The target is the modulator of Rho-dependent transcription termination from Pseudomonadota. The site in question lies along one of its helices and takes in neighbouring strands and loops.

Target sequence: MTENAISCEQHDFVEVACMYRYRLRLVLKNRLIIEGIAIDIVNSPEKQECLVIDNDSRVQIELTQLVSMEVLTPNAKFREVIFE

Starting minibinder, 93 residues: NPIPKYVRLPVPELKKKDIDEILREIRKKAKDVEKRFGVKVKVYHDPKNQEVILDINEPDELLRKIYKSPEFYALKRAYYRILRKIVKRNRKQ

Predicted starting complex, target first:
């Protein structure tokens, strides 16, 4: 288990999602499911990279907490990333 | 296993000045890769395919080493960082 970082390839998919503002469905390690628009990647004060999702309000999700990311936006460059 | 000579980074349709800014910044960061490995990194925009290309004309064994290096990872991270900055700036108007 990679507790502190996702792979370079996984990170690239997150970057692409933010660039094109894809609507995502995220499954988290605590089993929560969050839907929203990918906005940005930011660093928390603890230096953890977080995906910013717009879901009626801005939500920050640490990248290491992702189990899966499904792209809901049609005609996207990818459909799903599994983080494990 | 052949290793791609061209690294293709997606870029949305942007104004020329924004593309020029991206290329300028990425060329600066590419110098870290050039210094570490003694290579030349060509950086250019392919508008037909909506990509920024990183072209390193080296044998596969060296490319494997370069593509797995912290310097190359930092270069790709810098690319997406500047790209996000520009896209956000353009959306704010």
């Amino acid at each position: 288990m990679t507790e502190n970082a996702i792979s370079c390839e996984q990170h690239d998919f997150v970057e692409v999602a933010c660039m094109y503002r894809y609507r995502l469905r995220l499954v988290l390690k605590n089993r929560l499911i969050i839907e929203g628009i990918a906005i940005d990647i930011v660093n928390s004060p603890e230096k953890q990279e977080c995906l910013v999702i717009d879901n009626d309000s801005r939500v920050q999700i640490e990248l290491t907490q992702l189990v899966s990311m499904e792209v809901l936006t049609p005609n996207a460059k990818f459909r799903e990333v599994i983080f494990e | 296993n052949p290793i791609p000579k061209y690294v293709r980074l997606p870029v949305p349709e942007l104004k020329k000045k924004d593309i020029d800014e991206i290329l300028r910044e990425i060329r600066k960061k590419a110098k870290d890769v050039e210094k570490r490995f003694g290579v030349k990194v060509k950086v250019y925009h392919d508008p037909k395919n909506q990509e920024v290309i990183l072209d390193i004309n080296e044998p596969d064994e060296l490319l494997r080493k370069i593509y797995k290096s912290p310097e190359f990872y930092a270069l790709k991270r810098a690319y997406y960082r500047i790209l996000r900055k520009i896209v956000k700036r353009n959306r704010k108007q």

The target helix presents acidic Asp12 and Glu15 among Cys8, His11, Val16, Cys18, Met19 and Tyr20. Strands add Ile39, Asp40, Ile41 and Glu49, and loops supply Arg21 and Lys77. The starting binder met this surface mainly with its third helix, joined by Pro10 on its first strand and Pro12 in a loop.

Each round made substitutions in the best design so far, called the reference, and was compared with it. All the structures and effects described here were computed, and none was confirmed by experiment.

Round 1 combined Tyr80Thr and Arg84His in the binder's third helix, and predicted affinity fell sharply. Tyr80 had rested against the target's Glu15, while Arg84 had formed salt bridges to Glu15 and Asp40. The variant could not be placed reliably on the target. Threonine offers much less surface than tyrosine, and histidine is shorter than arginine and mostly neutral, so both packing and charge pairing probably suffered.

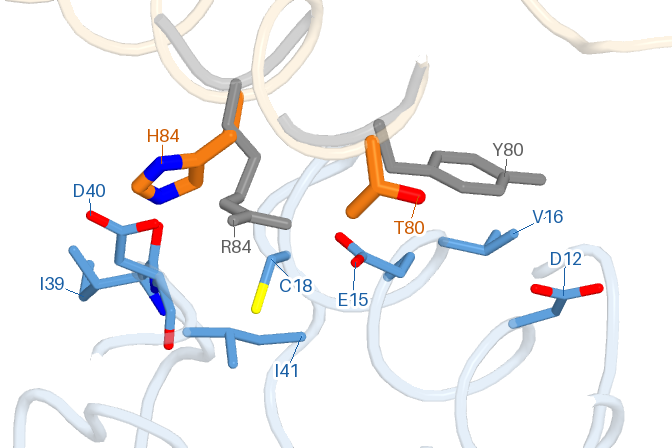
Tyr80Thr and Arg84His laid onto the reference pose near target Glu15 and Asp40, with old side chains gray, new ones orange and target residues blue. The close-ups each come from a single predicted structure, whose polar contacts are dashed; the text counts only contacts that most of the models share.

Round 2 tried Val87Gly and Arg91Gln further along that helix, leaving predicted affinity about level. Gln91 hydrogen-bonded to the target's Arg21, replacing a close approach of two positive charges, while Gly87 lost valine's glancing contact with target Met19. Elsewhere, binder Tyr80 gained contact with Met19, and binder Lys88 stopped packing against Asp40. Gains and losses may have cancelled, and the reference stayed.

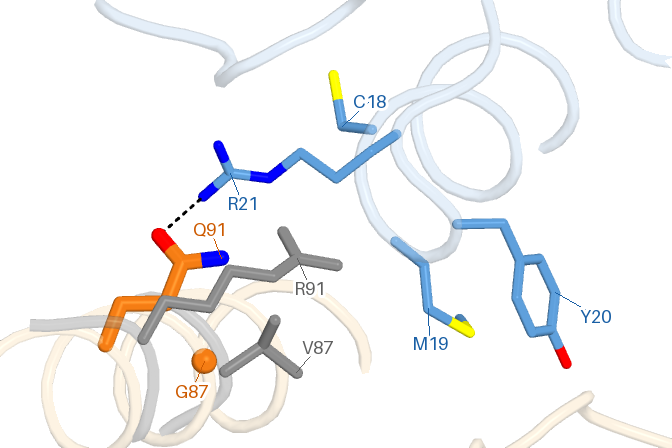
Val87Gly and Arg91Gln beside target Met19 and Arg21.

With Tyr80Arg and Arg84Pro in round 3, predicted affinity dropped steeply. No dependable binding arrangement emerged once the ring against target Glu15 and the arginine bridging Glu15 and Asp40 were gone. Proline lacks both the charge and the backbone amide hydrogen that a helix uses, and a new arginine one turn away apparently could not compensate.

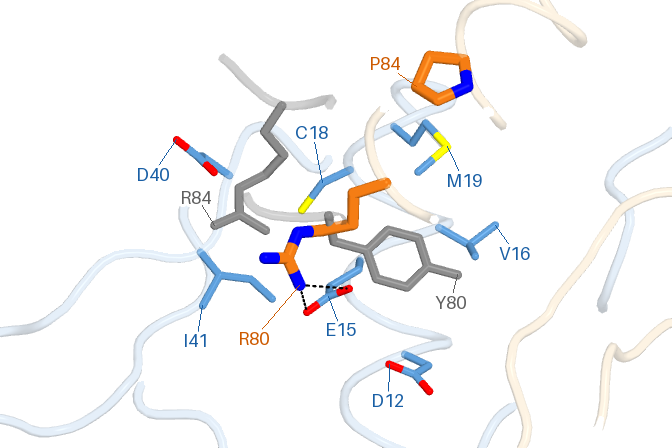
Tyr80Arg and Arg84Pro near target Glu15, Met19 and Asp40.

Round 4 paired Arg77Lys with Leu83Arg, both in the third helix, and brought a large fall in predicted affinity. Arg77 had lain against the target's His11 and paired with Glu49, and Leu83 had touched Met19. The variant's placement was uncertain. Lysine keeps the charge but lacks arginine's flat guanidinium group, while Arg83 puts a charge where a nonpolar contact had been. Either could have been responsible.

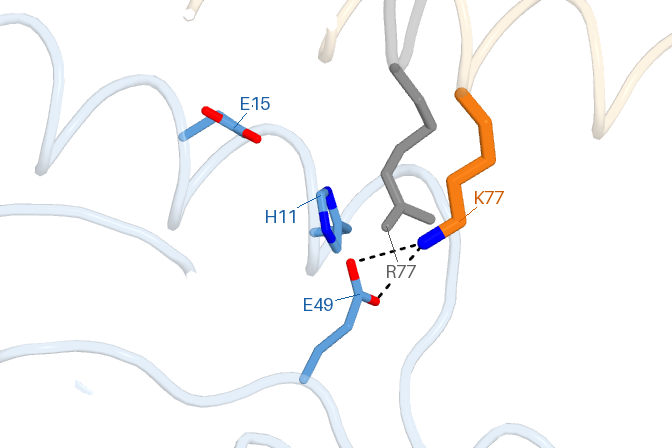
Arg77Lys with target His11, Glu15 and Glu49.

In round 5, Val33Leu in the first helix and Lys76Leu in the third lowered predicted affinity greatly. Val33 had made no lasting target contact, whereas Lys76 had formed a salt bridge with target Asp12, which leucine cannot do. That loss is the more direct explanation for the lack of a well-defined complex, although Leu33 might also have disturbed the binder's fold.

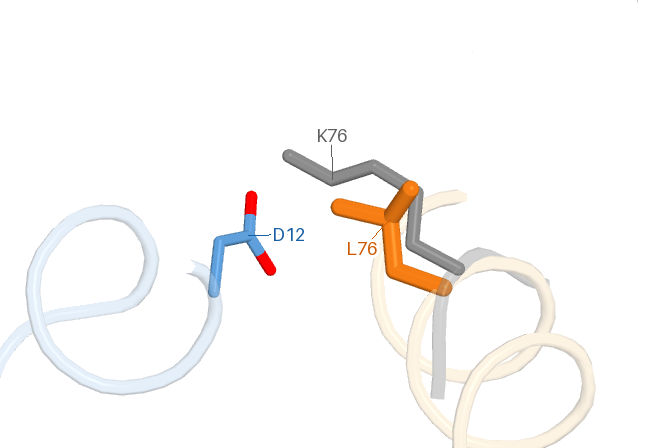
Lys76Leu overlaid on the reference pose beside target Asp12.

Round 6 introduced Arg77Ala and Arg91Pro, and predicted affinity fell a long way. Alanine is too short to reproduce Arg77's contacts with target His11 and Glu49. Proline removed the positive charge next to target Arg21 but may have distorted the end of the helix. With no trustworthy geometry for the variant, both explanations remained inferences.

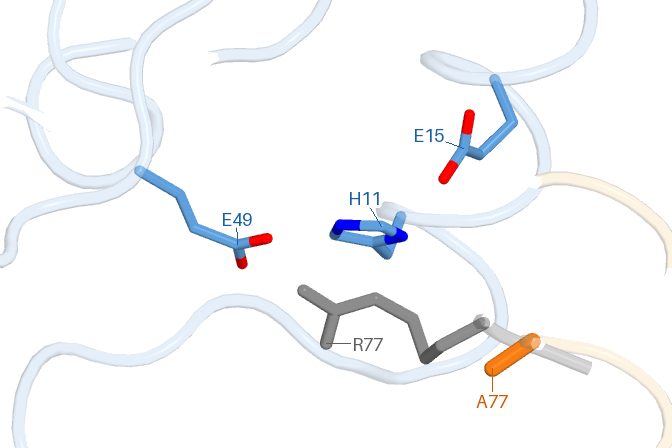
Arg77Ala near target His11, Glu15 and Glu49.

Round 7 made Arg91Leu and Lys92Ala at the end of the third helix, and predicted affinity rose. Leu91 still lay against the target's Arg21, now without a like charge beside it. A plausible reading is that leucine suited the hydrocarbon part of that arginine while relieving repulsion. Position 92 had no persistent contact before or after, though its contribution could not be separated. This variant became the reference.

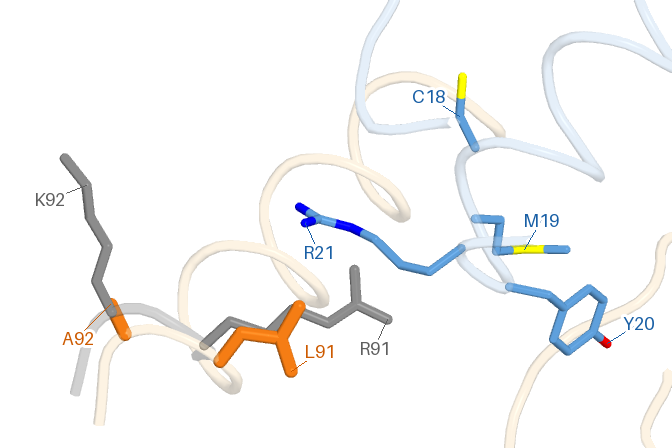
Arg91Leu and Lys92Ala near target Tyr20 and Arg21.

Round 8 placed Tyr6Glu in the binder's first strand and Asp18Gln in its first helix, raising predicted affinity. Neither position touched the target consistently in either design, so the contacts did not explain the gain. Both substitutions were carried forward.

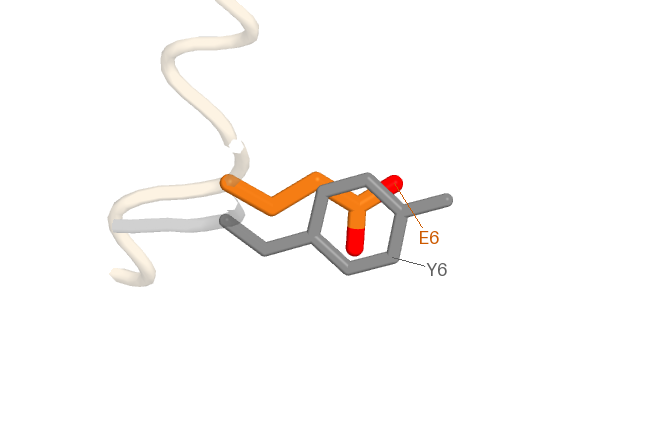
Tyr6Glu, with no target residue close enough to be drawn.

Tyr80Ala and Leu83Phe followed in round 9, and predicted affinity fell heavily. In the current reference, Tyr80 spread across the target's Asp12, Glu15, Val16 and Met19, with Leu83 also meeting Met19. The variant found no convincing fit. Alanine probably left that patch uncovered, and a bulkier residue at 83 either failed to make up for it or added crowding.

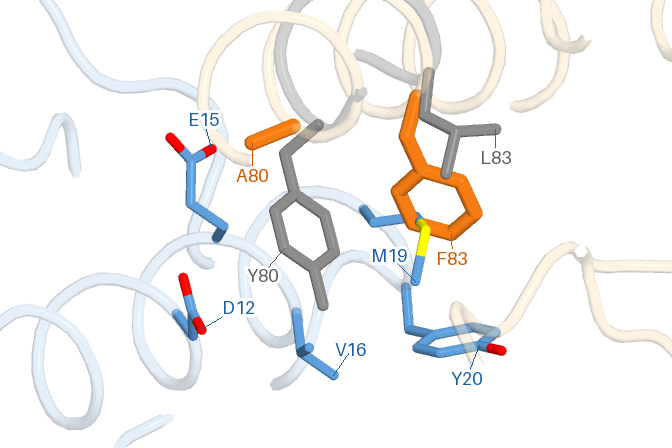
Tyr80Ala and Leu83Phe on the reference pose, with target Asp12, Glu15, Val16 and Met19.

Round 10 tested Arg84Ile with Leu91Gln, giving far lower predicted affinity. Arg84 had bridged target Glu15 and Asp40 and leaned on Cys18, while Leu91 had contacted Arg21. The new complex was too uncertain to read. Since glutamine at 91 had been tolerated in round 2, suspicion fell mainly on the short, uncharged isoleucine facing two acids.

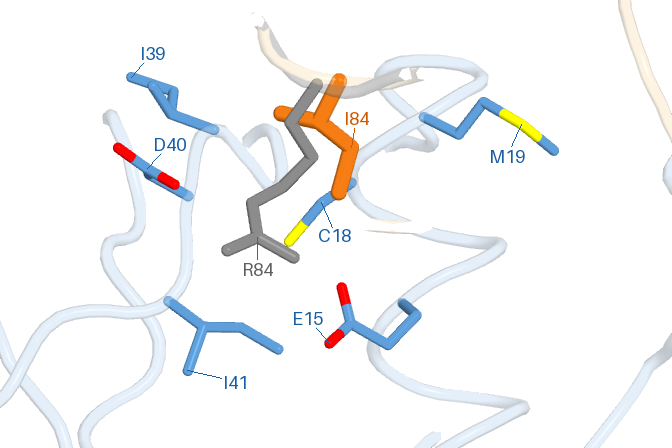
Arg84Ile superimposed on the reference pose near target Glu15, Cys18 and Asp40.

In round 11, Tyr73Glu and Arg77Phe sent predicted affinity sharply down. Tyr73, earlier in the third helix, had covered the target's Cys8. Arg77 had both packed against and hydrogen-bonded to His11 while pairing with Glu49. Phenylalanine can supply neither polar interaction, and glutamate brings negative charge toward an already acidic surface, which together may explain why no clear binding mode remained.

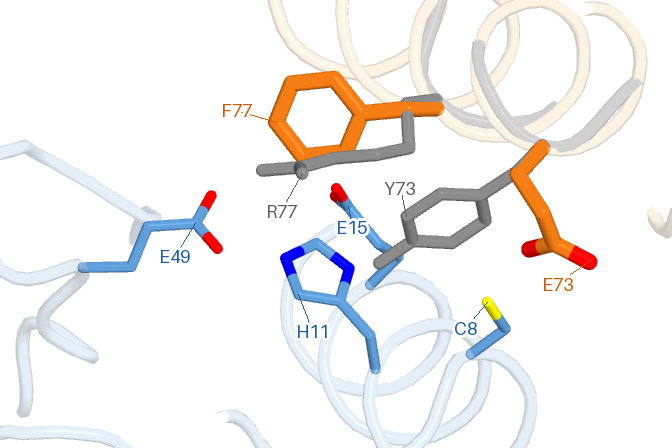
Tyr73Glu and Arg77Phe on the reference pose, with target Cys8, His11 and Glu49.

Round 12 combined Arg84Glu and Lys88Phe, and the fall in predicted affinity was large. Both original residues had formed salt bridges with target Asp40, and Arg84 had also reached Glu15. Reversing one charge and removing the other likely turned attraction into repulsion, and the binder could no longer be positioned with confidence.

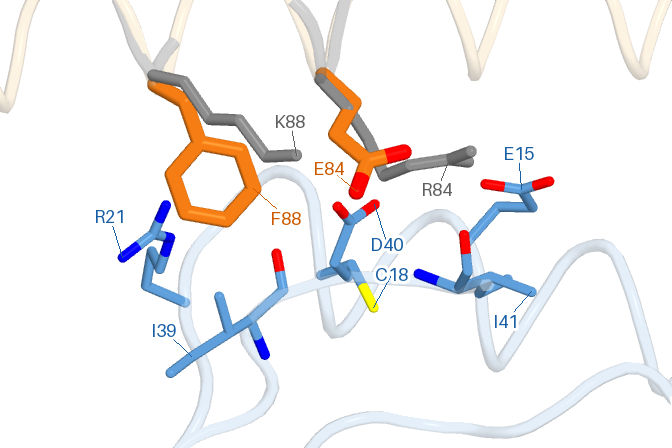
Arg84Glu and Lys88Phe laid onto the reference pose near target Glu15 and Asp40.

Round 13 brought Tyr80Phe and Leu83Val, with a rise in predicted affinity. Phe80 covered the same target residues as tyrosine, namely Asp12, Glu15, Val16 and Met19, and Val83 kept the contact with Met19. The unchanged partners offered no clear explanation, although slightly smaller nonpolar side chains may have settled better against the target helix. The pair entered the reference.

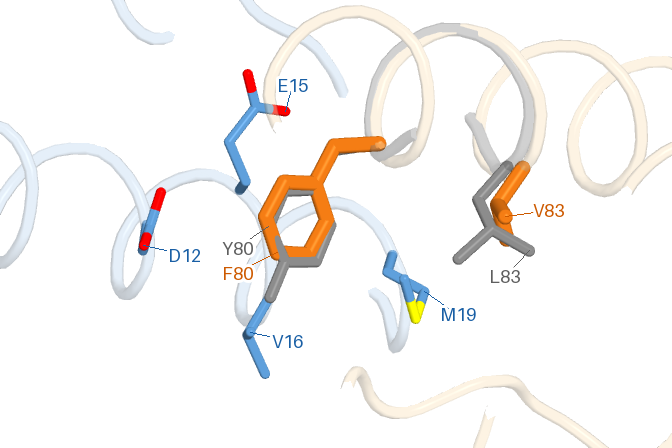
Tyr80Phe and Leu83Val with target Asp12, Glu15, Val16 and Met19.

After Arg77Tyr and Arg84Leu in round 14, predicted affinity fell. Arg77 had contacted target His11 and formed salt bridges with Glu15 and Glu49, all of which tyrosine only grazed. Leu84 lay against target Cys18 and Asp40 but could not keep arginine's salt bridges. Instead, the binder's Arg81 paired with Glu15 and Asp40. That replacement may be why the loss was milder than in earlier rounds that altered these arginines.

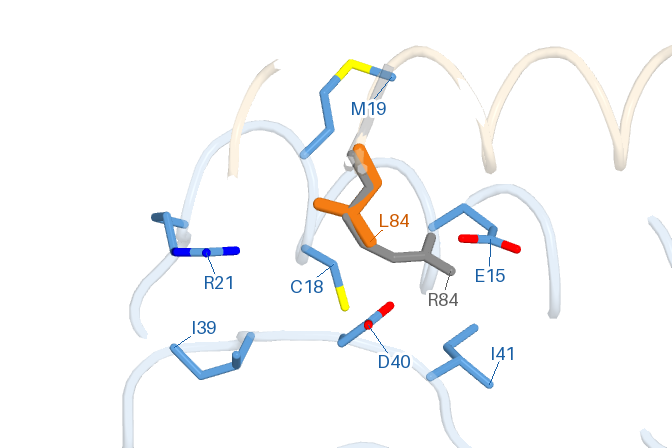
Arg84Leu beside target Glu15, Cys18 and Asp40.

Round 15 tried Phe80Tyr and Lys88Arg, and predicted affinity hardly moved. Tyr80 kept target Glu15, Val16 and Met19 as partners but lost Asp12. Arg88 preserved the salt bridge to Asp40 while bringing its charge close to the target's Arg21. Both substitutions seemed to conserve the essential chemistry, and neither was adopted.

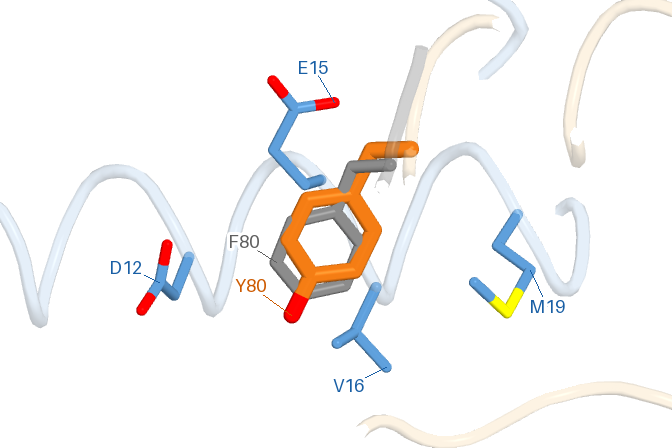
Phe80Tyr against target Asp12, Glu15, Val16 and Met19.

Round 16 paired Phe80Tyr with Ile26Leu in the first helix, and predicted affinity held about steady. Position 26 had no regular target contact with either side chain, and Tyr80 again gave up only target Asp12. Together with round 15, this suggested that the ring mattered much more than its hydroxyl. It also hinted that Val83 had contributed in round 13, though that substitution was never tested alone. The reference was unchanged.

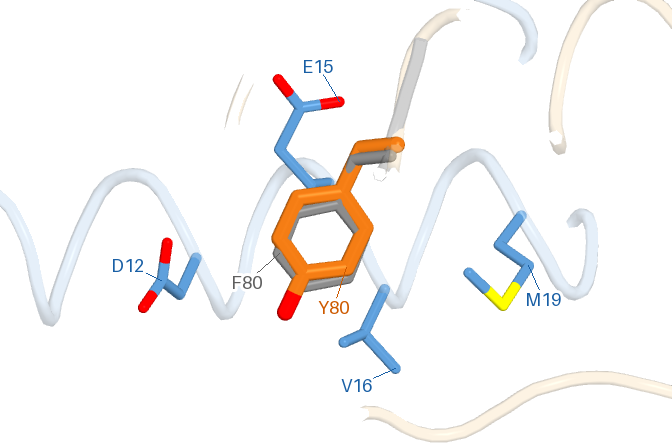
Phe80Tyr shown with target Asp12, Glu15, Val16 and Met19.

Round 17 made Pro12Phe and Arg84Tyr, and predicted affinity fell steeply. The binder's loop proline had nestled against target Met19 and Tyr20, and Arg84 had paired with Glu15 and Asp40. No reliable complex was obtained. Tyrosine's lack of positive charge fitted the other losses at 84, but phenylalanine could also have reshaped or crowded the loop.

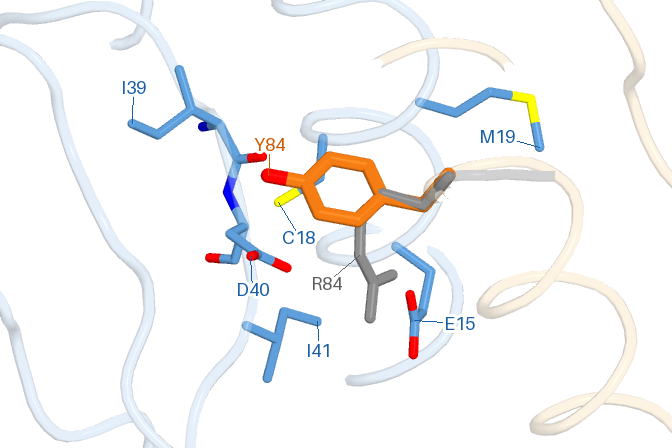
Arg84Tyr overlaid on the reference pose near target Glu15, Cys18 and Asp40.

The best design overall came from round 13. It carried Tyr6Glu, Asp18Gln, Tyr80Phe, Leu83Val, Arg91Leu and Lys92Ala, with a confidently modelled interface and predicted affinity far above that of the start.

Final sequence: NPIPKEVRLPVPELKKKQIDEILREIRKKAKDVEKRFGVKVKVYHDPKNQEVILDINEPDELLRKIYKSPEFYALKRAYFRIVRKIVKRNLAQ

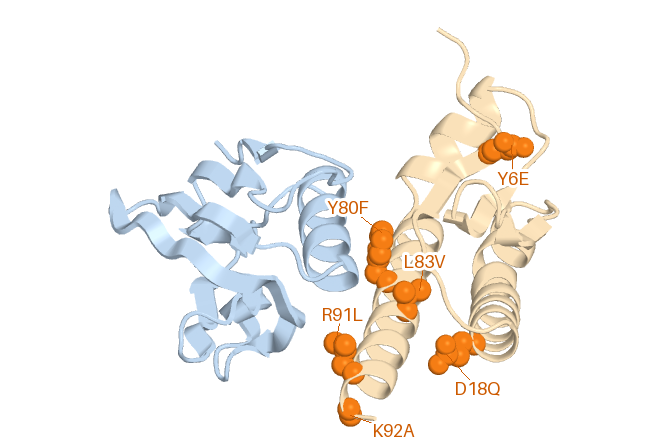
The whole final complex, with the target pale blue, the binder pale orange and side chains that differ from the start as orange spheres.

For this target, the predictions favored a binder helix that surrounded a nonpolar centre with positive charges aimed at the site's acids. Binder Arg77 met target His11, Glu15 and Glu49, and Arg84 met Glu15 and Asp40. Every variant replacing either arginine lost predicted affinity, although each also carried a second substitution. Lys76 paired with target Asp12, and either lysine or arginine at 88 served Asp40.

In the centre, the favored residues were phenylalanine or tyrosine at 80, lying over target Glu15, Val16 and Met19, and a modest aliphatic residue such as valine at 83. At the edges, the best design had Tyr73 on target Cys8, Pro10 and Pro12 around target Tyr20, and uncharged Leu91 against target Arg21. The predictions argued against acidic residues facing this site, a small side chain at 80, a charged or aromatic one at 83, prolines in the binding helix, and trading its salt bridges for hydrophobic contacts.